Student: How does this 66-residue minibinder sit on its target, an HxlR-family transcriptional regulator from Actinomycetes?

Target: MLQNITGRWGVLVLAALADGTCRFSELRRHIDGVSERMLSQTLQNLERDGLVRRNVLTTIPPHVEYSLTGLGSRITEPLLALITLVEESVPEIVAAQTRHDRAG

Starting design: QHDPKSSQQAIYGLFEALAEIMIERLRELEAEGVVNKAGAEIKIQMVLDRYAAAVKILDALFAELN

In silico complex, binder last:
């Protein structure tokens, strides 16, 4: 059972990318409690698994974006359906959990 | 080198992790009094049902890709 680290952050990253492409800094700001190291590792794992694409738009200045692949979108659809189920009772369950982890 | 079997297992793991997080959060809300015990149990069962449905979707998806 994936209890915490990669699985948890992976869910949050996929959910965030369902709304559109994001830069690394945008993901880090929106996913409370994630360290730069954990976010980088999570994105690398998702890219390796074929779920996330890393797009280098420019190198000077550096502008790198992350987006869902076709497979990533297909996987994220039922994932969001599951998240939405709980949000009927507790809106933003993912966001509230993130605030709890950070704020205490 | 990319191992499709390892990647597919990681994807199932994401859904398992999400279901676990959601159930844990529902238990916390029950303890805080936001939802009563019966309400929490109903929602937990709905999470388990939707998780099972998601697994079936994954099974079909990976059968198509293999």
């Amino acid at each position: 059972m994936l209890q915490n680290i990669t699985g948890r952050w992976g869910v949050l990253v996929l959910a965030a990318l369902a709304d559109g492409t994001c830069r690394f800094s945008e993901l880090r700001r929106h996913i409370d409690g994630v360290s730069e190291r954990m976010l980088s590792q999570t994105l690398q794992n998702l890219e390796r698994d074929g779920l996330v694409r890393r797009n280098v738009l420019t190198t000077i200045p550096p502008h790198v974006e992350y987006s869902l692949t076709g497979l990533g979108s297909r996987i994220t659809e039922p994932l969001l359906a599951l998240i939405t189920l709980v949000e009927e009772s507790v809106p933003e369950i993912v966001a509230a959990q993130t605030r709890h982890d950070r704020a205490g | 080198q990319h191992d499709p079997k390892s990647s597919q297992q990681a994807i199932y793991g994401l859904f398992e992790a999400l279901a676990e997080i959601m159930i844990e959060r529902l238990r916390e809300l029950e303890a805080e009094g936001v939802v009563n015990k019966a309400g929490a149990e109903i929602k937990i069962q709905m999470v388990l049902d939707r998780y099972a449905a998601a697994v079936k979707i994954l099974d079909a998806l990976f059968a198509e890709l293999n």

Tutor: Every structure and binding verdict here is computed, not measured. The binder lays two helices across a largely nonpolar, helical surface. On its first helix, Ile11, Leu14, Phe15, Leu18 and Met22 cover target residues including Val11, Ile75, Leu79 and Leu82. Its second helix runs along the target from Ser89 to Arg74. Polar links join binder Ser7, Lys43 and Glu64 to target Asp49, Ser89 and Arg74, respectively. Each trial mutates the working design, meaning the best binder so far, and is compared with it.

Student: The first trial combines p.Phe15Thr, p.Glu16Val and p.Glu20Arg. What happens?

Tutor: Phe15 rests against target Ile75, Pro78 and Leu79, Glu16 has no consistent partner, and Glu20 grazes target Met1 and Leu2. The calculation disfavors the combination, and it yields no reliable placement. Losing the aromatic ring is a plausible cause, though the mutations aren't separated.

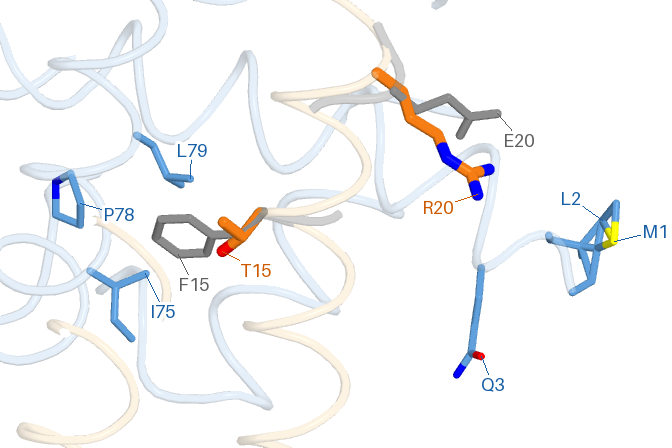
Mutations p.Phe15Thr and p.Glu20Arg, old side chains gray and new ones orange, with target Met1, Leu2, Ile75, Pro78 and Leu79 in blue. These views use one predicted model apiece and draw its polar contacts as dashes; the text counts only contacts that most of the models share.

Student: What about p.Leu61Glu?

Tutor: Leu61 touches target Arg74 and Ile75. Computed binding is about unchanged. Glu61 forms a salt bridge with target Arg74 while binder Glu64 loses its own, so one acid seems to stand in for the other.

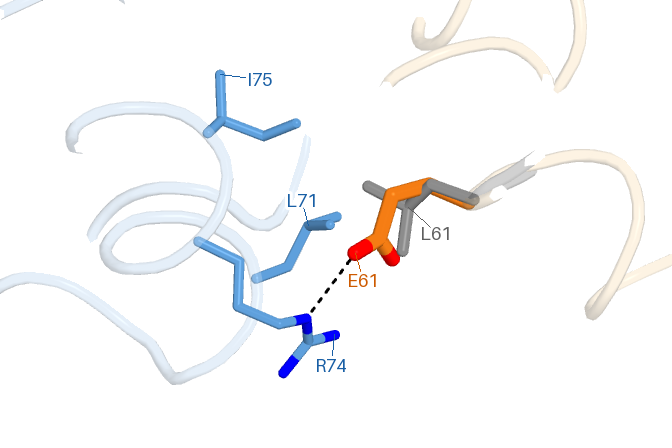
Mutation p.Leu61Glu with target Leu71, Arg74 and Ile75.

Student: And p.His2Asn?

Tutor: His2, in a loop at the binder's start, only brushes target Arg48. The swap is predicted to be harmless. Asparagine makes similarly faint contact, so probably little is at stake.

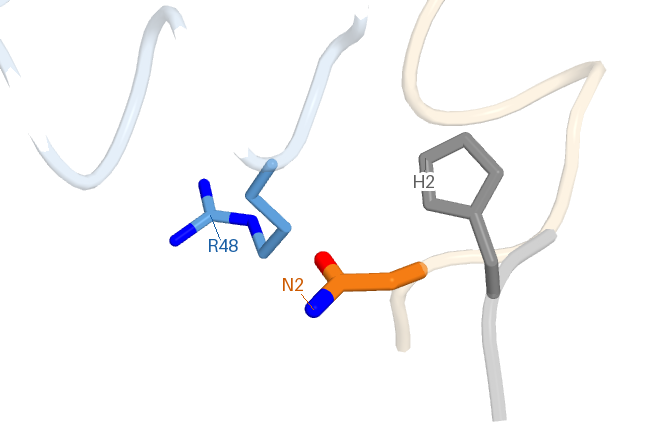
Mutation p.His2Asn near target Arg48, with the old binder laid onto the new pose.

Student: How do p.Ala17Asp, p.Met22Ala and p.Arg50Lys fare together?

Tutor: Ala17 sits on target Gly7, and Met22 on target Leu82 and Val86. Arg50 lies over target Ala81, Leu82 and Leu85, hydrogen-bonding to the Ala81 backbone. The calculation shows no real preference. The binder shifts: Asp17 skims target Arg8, Ala22 keeps target Val86, and Lys50 keeps the leucines. New contacts, such as binder Phe15 with target Leu82, may offset the losses.

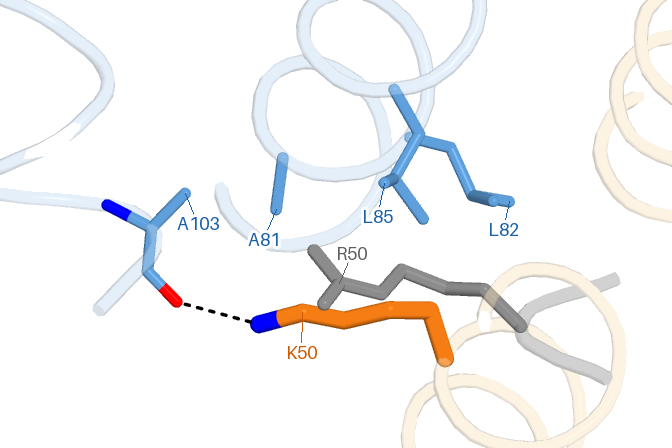
Mutation p.Arg50Lys with target Ala81, Leu82 and Leu85.

Student: What does p.Glu64Leu do?

Tutor: Glu64, near the end of the second helix, forms the salt bridge with target Arg74. Computed binding goes down, and the binder's position becomes uncertain. Leucine cannot pair with a charge. Since the bridge could move to binder Glu61 without penalty, what seems to matter is having some acid beside that arginine.

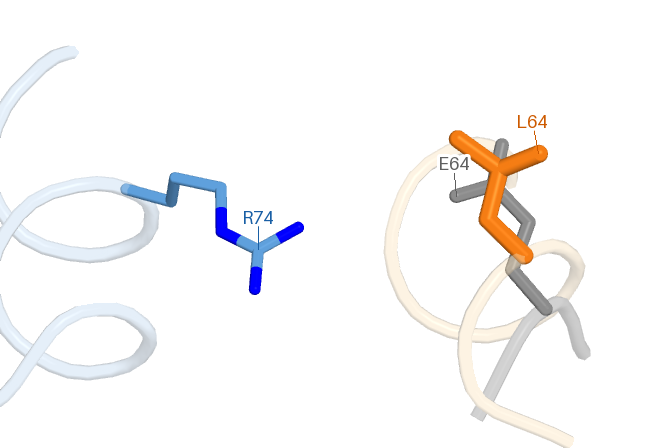
Mutation p.Glu64Leu with target Arg74.

Student: So the working design is still the starting one. What about p.Leu18Gly?

Tutor: Leu18, midway along the first helix, presses against target Val11, Leu79, Leu82 and Ile83. Computed binding goes up sharply, and this becomes the working design. Glycine itself hardly reaches the target, but binder Ile21 gains target Val11, binder Glu24 forms a salt bridge with target Arg8, and binder His2 settles against target Arg48. Binder Met22 loses target Leu82. Glycine usually costs a helix stability, so the likely explanation is that leucine is too bulky here and its removal lets the neighbors fit better.

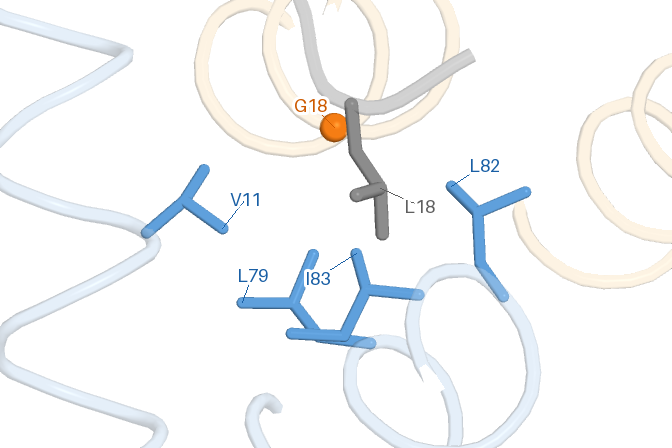
Mutation p.Leu18Gly with target Val11, Leu79, Leu82 and Ile83.

Student: With Gly18 in place, what follows from p.Arg25Glu, p.Arg50Glu and p.Ala54Gln?

Tutor: Arg25 now touches target Val86, and Ala54 grazes target Pro78. Arg50 has its leucine contacts and backbone hydrogen bond, plus a salt bridge with target Glu88. The set is strongly disfavored by the calculation. Gln54 reaches target Pro78 and Glu50 keeps the leucines, but binder Met46 and Val47 leave target Leu85, and binder Ile57 leaves target Pro78. Reversing charges near a target acid, or crowding at position 54, could be dislodging the second helix.

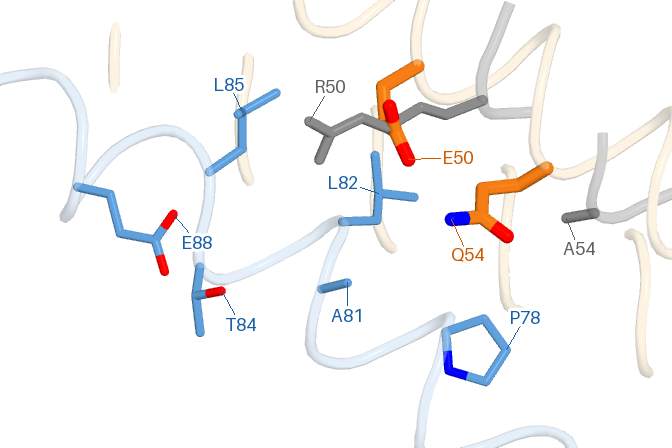
Mutations p.Arg50Glu and p.Ala54Gln with target Pro78, Ala81, Leu82, Leu85 and Glu88.

Student: And p.Ile21Met with p.Ala54Asp?

Tutor: Ile21 contacts target Arg8 and Val11, while Ala54 is just within reach of target Pro78. The pair is predicted to be helpful, and both enter the working design. Met21 keeps those partners and adds target Leu12. Asp54 makes only glancing contact, and binder Arg50 loses its hydrogen bond to target Ala81. Methionine's flexible reach may explain the gain, though neither mutation is tested alone.

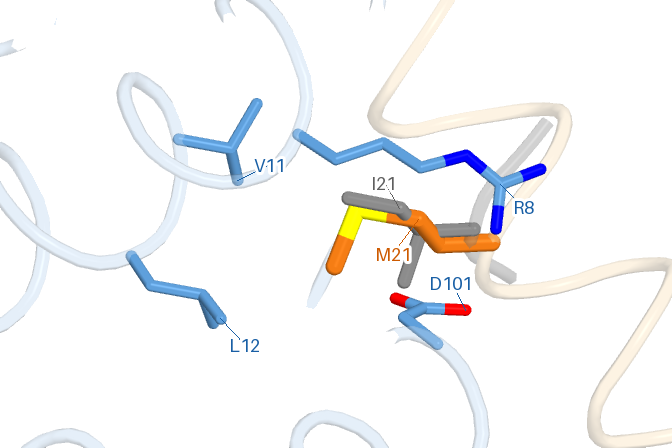
Mutation p.Ile21Met with target Arg8, Val11 and Leu12.

Student: What about p.Ala10His, p.Arg50Val and p.Asp54Val?

Tutor: Ala10 brushes target Asp49, Arg50 leans on target Leu82, and Asp54 skims target Pro78 and Leu82. Together they are predicted to be harmful. Yet His10 hydrogen-bonds to target Asp49, Val50 keeps target Leu82, and Val54 meets target Pro78, so the contacts don't explain it. Valine's poor fit to helices is one possibility.

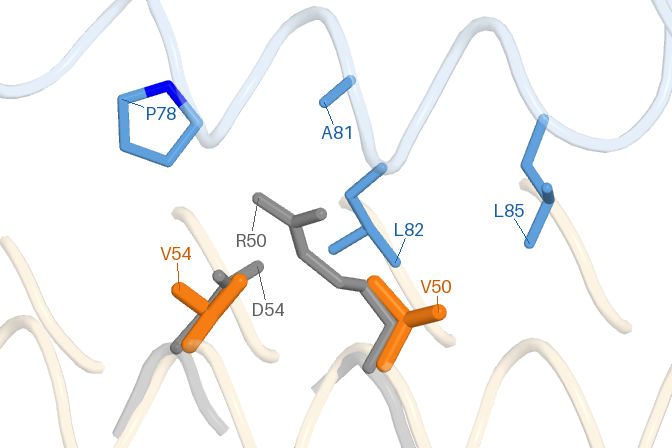
Mutations p.Arg50Val and p.Asp54Val with target Pro78, Ala81, Leu82 and Leu85.

Student: How about p.Ser7Asn, p.Ala10Arg and p.Val47Arg?

Tutor: Ser7 hydrogen-bonds to target Asp49, with Ala10 nearby, and Val47 lightly touches target Leu82, Leu85 and Val86. Computed binding goes down steeply. Asn7 lacks the hydrogen bond. Arg10 pairs with target Asp49 but approaches the like charge of target Arg48, and Arg47 brings a charge to the edge of the nonpolar patch. Any of these could contribute.

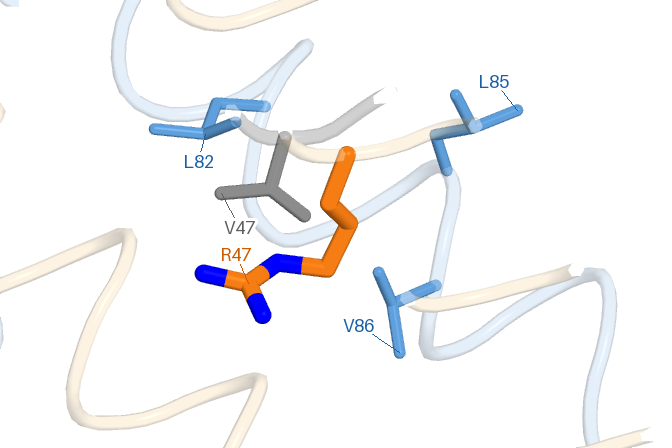
Mutation p.Val47Arg with target Leu82, Leu85 and Val86.

Student: What comes of p.Glu28His, p.Lys43Leu and p.Tyr51Asp?

Tutor: Glu28 has no lasting target contact, Lys43 hydrogen-bonds to target Ser89, and Tyr51 grazes target Leu82. The calculation heavily disfavors this variant. With no dependable pose, there are no new contacts to read, and no single mutation can be blamed.

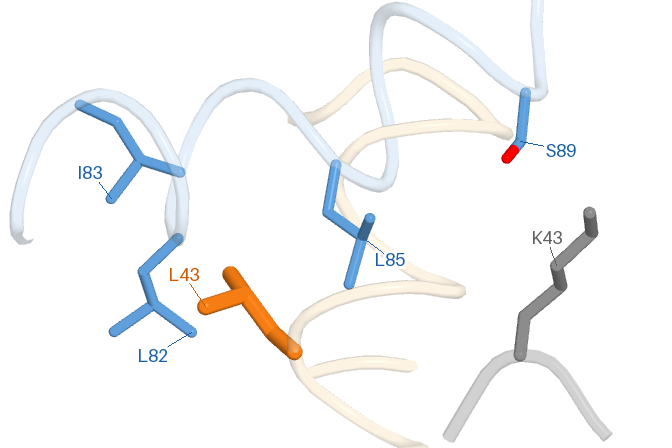
Mutation p.Lys43Leu with target Leu82, Leu85 and Ser89, the variant laid onto the earlier design's pose.

Student: And p.Met21Ser, p.Leu26Ser and p.Lys43Arg?

Tutor: Met21 spans target Arg8, Val11 and Leu12, Leu26 touches target Val86, and Lys43 bonds to target Ser89. Computed binding stays about level. Both serines nearly lose contact, while Arg43 reaches target Val86 and bonds to the side chain and backbone of target Ser89. Gains and losses may cancel.

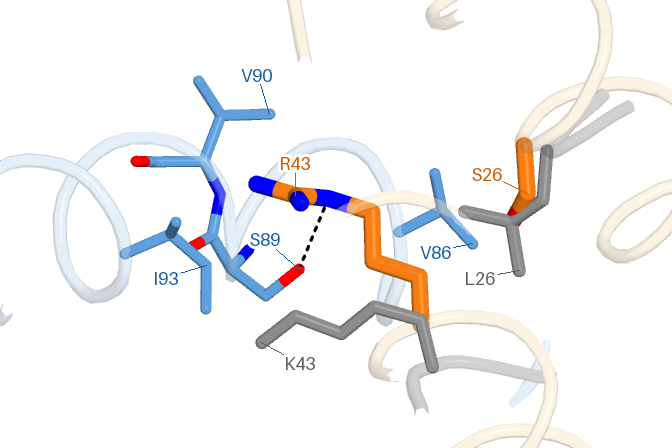
Mutations p.Lys43Arg and p.Leu26Ser with target Val86, Ser89, Val90 and Ile93.

Student: What do p.Met21Tyr and p.Leu61Tyr do?

Tutor: Met21 has those same partners, and Leu61 now rests on target Leu71. The pair is predicted to be very harmful. Tyr21 retains only a slight touch on target Leu12. Tyr61 lies against target Leu71 and Arg74, and binder Glu64 loses its salt bridge. The rigid rings may fit poorly at either site or both.

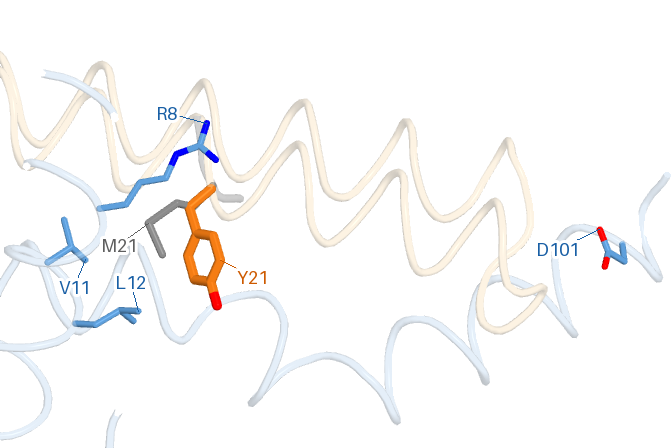
Mutation p.Met21Tyr with target Arg8, Val11 and Leu12.

Student: What about p.Ile42Glu?

Tutor: Ile42, on the second helix, has no regular partner on the target. The calculation is indifferent to the change. Glu42 likewise stays clear, which is probably why, although binder Asn36 gains target Gln97 and binder Lys43 loses its hydrogen bond.

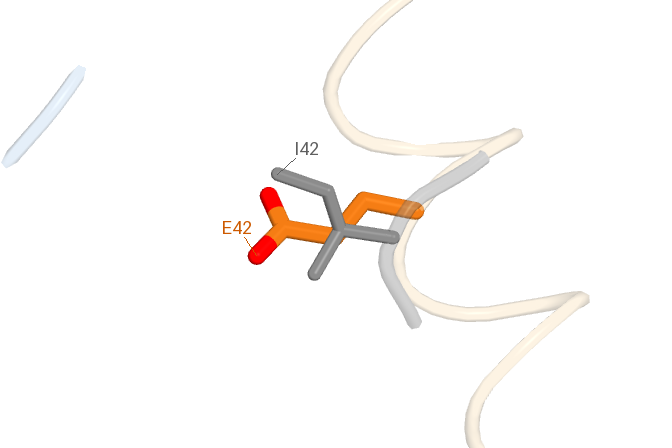
Mutation p.Ile42Glu, with no target residue close enough to draw.

Student: How do p.Leu26Ala, p.Lys43Leu and p.Ile57Phe fare?

Tutor: Leu26, Lys43 and Ile57 contact target Val86, Ser89 and Pro78, respectively. This set is favored by the calculation and joins the working design. Ala26 mostly withdraws, Phe57 stays on target Pro78, and Leu43 covers target Val86, Ser89 and Ile93. Binder Asn36, Ile42 and Met46 gain target Gln97, Ile93 and Ser89, respectively. Broader packing plausibly outweighs the lost hydrogen bond. However, Leu43 also appears in the disfavored variant with His28 and Asp51, so the credit belongs to the combination.

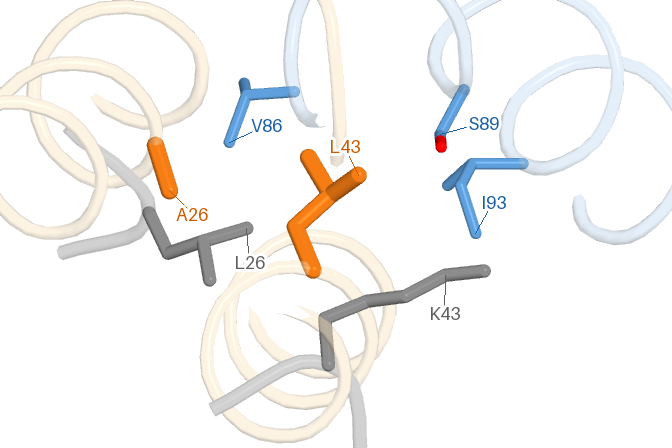
Mutations p.Lys43Leu and p.Leu26Ala with target Val86, Ser89 and Ile93.

Student: And p.Tyr51Trp?

Tutor: Tyr51 just brushes target Leu82. The mutation is predicted to be harmless, without benefit. Tryptophan touches that leucine just as lightly, suggesting the larger ring finds little more to cover.

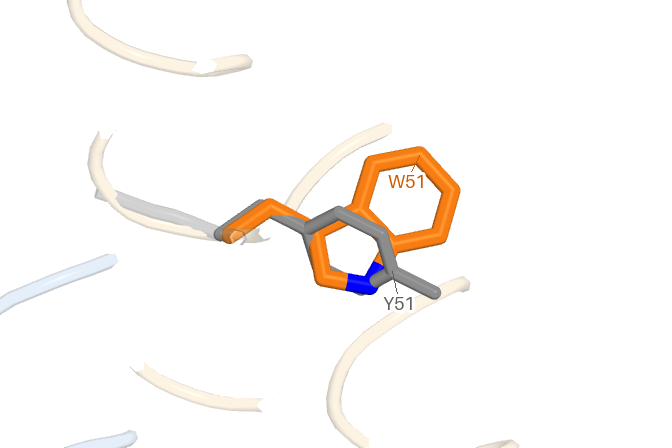
Mutation p.Tyr51Trp, with no target residue near enough to be shown.

Student: What happens with p.Phe15Leu and p.Leu43Asp?

Tutor: Phe15 covers target Ile75, Pro78 and Leu79, and Leu43 covers target Val86, Ser89 and Ile93. Computed binding goes down. Leu15 keeps only target Leu79, while Asp43 hydrogen-bonds to target Ser89 but loses target Ile93. Reduced nonpolar coverage at either position could be responsible.

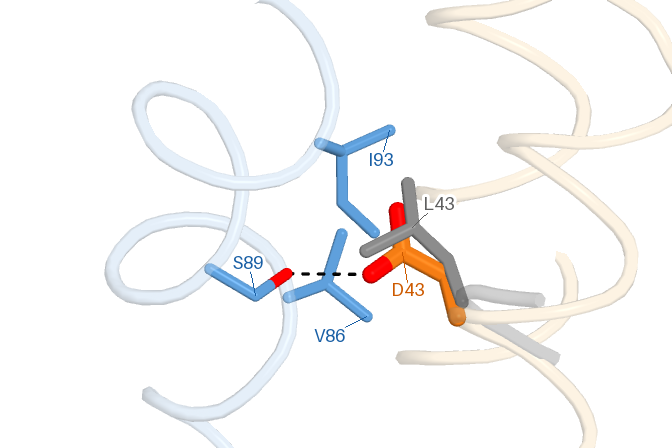
Mutation p.Leu43Asp with target Val86, Ser89 and Ile93.

Student: What about p.Ile11Val?

Tutor: Ile11 nestles against target Leu51 and Ile75. Computed binding holds roughly steady, so the working design keeps isoleucine. Valine reaches the same partners, suggesting the extra carbon is dispensable.

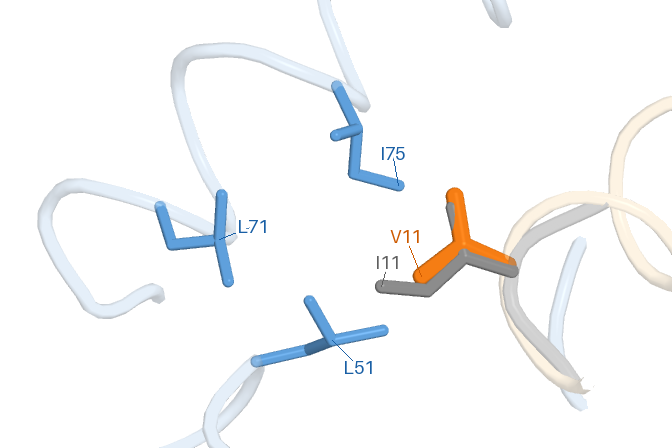
Mutation p.Ile11Val with target Leu51, Leu71 and Ile75.

Student: Which design comes out best overall?

Tutor: The one carrying p.Leu18Gly, p.Ile21Met, p.Leu26Ala, p.Lys43Leu, p.Ala54Asp and p.Ile57Phe. Its predicted binding is far better than the starting design's, and its interface is modelled with confidence.

Final design: QHDPKSSQQAIYGLFEAGAEMMIERARELEAEGVVNKAGAEILIQMVLDRYAADVKFLDALFAELN

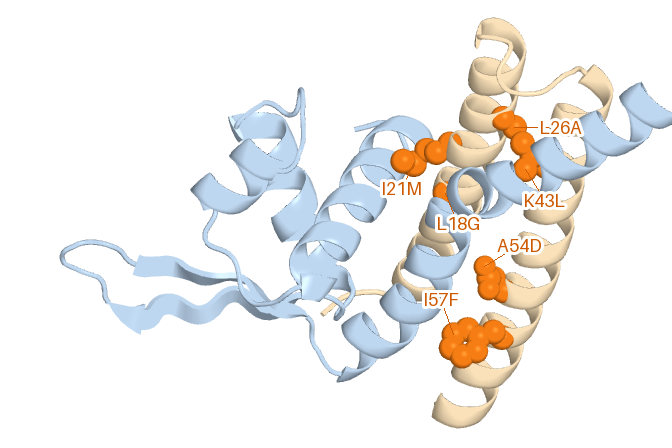
The whole final complex, target pale blue and binder pale orange, with side chains that differ from the start as orange spheres.

Student: So what does this target want from a binder?

Tutor: The predictions favor a nonpolar face with bulk in selected places. On the first helix, that means isoleucine or valine at 11, Leu14, probably a ring at 15 over target Ile75, Pro78 and Leu79, and a flexible Met21. The clearest single lesson is position 18, where glycine is much preferred to leucine despite touching less. On the second helix, the favored design sets Leu43 against target Val86 and Ile93, Met46 and Arg50 over target Leu85, and Phe57 on target Pro78.

Around that face, the predictions favor an acid beside target Arg74, supplied by binder Glu64. The best design also pairs binder Ser7, Glu24 and Arg25 with target Asp49, Arg8 and Glu87, respectively. Avoid leaving target Arg74 unpaired. With less certainty, because the mutations come in groups, the predictions also argue against shrinking binder Phe15, placing tyrosines at 21 and 61, reversing the charges at 25 and 50, and putting aspartate at 43 or 51 or arginine at 47.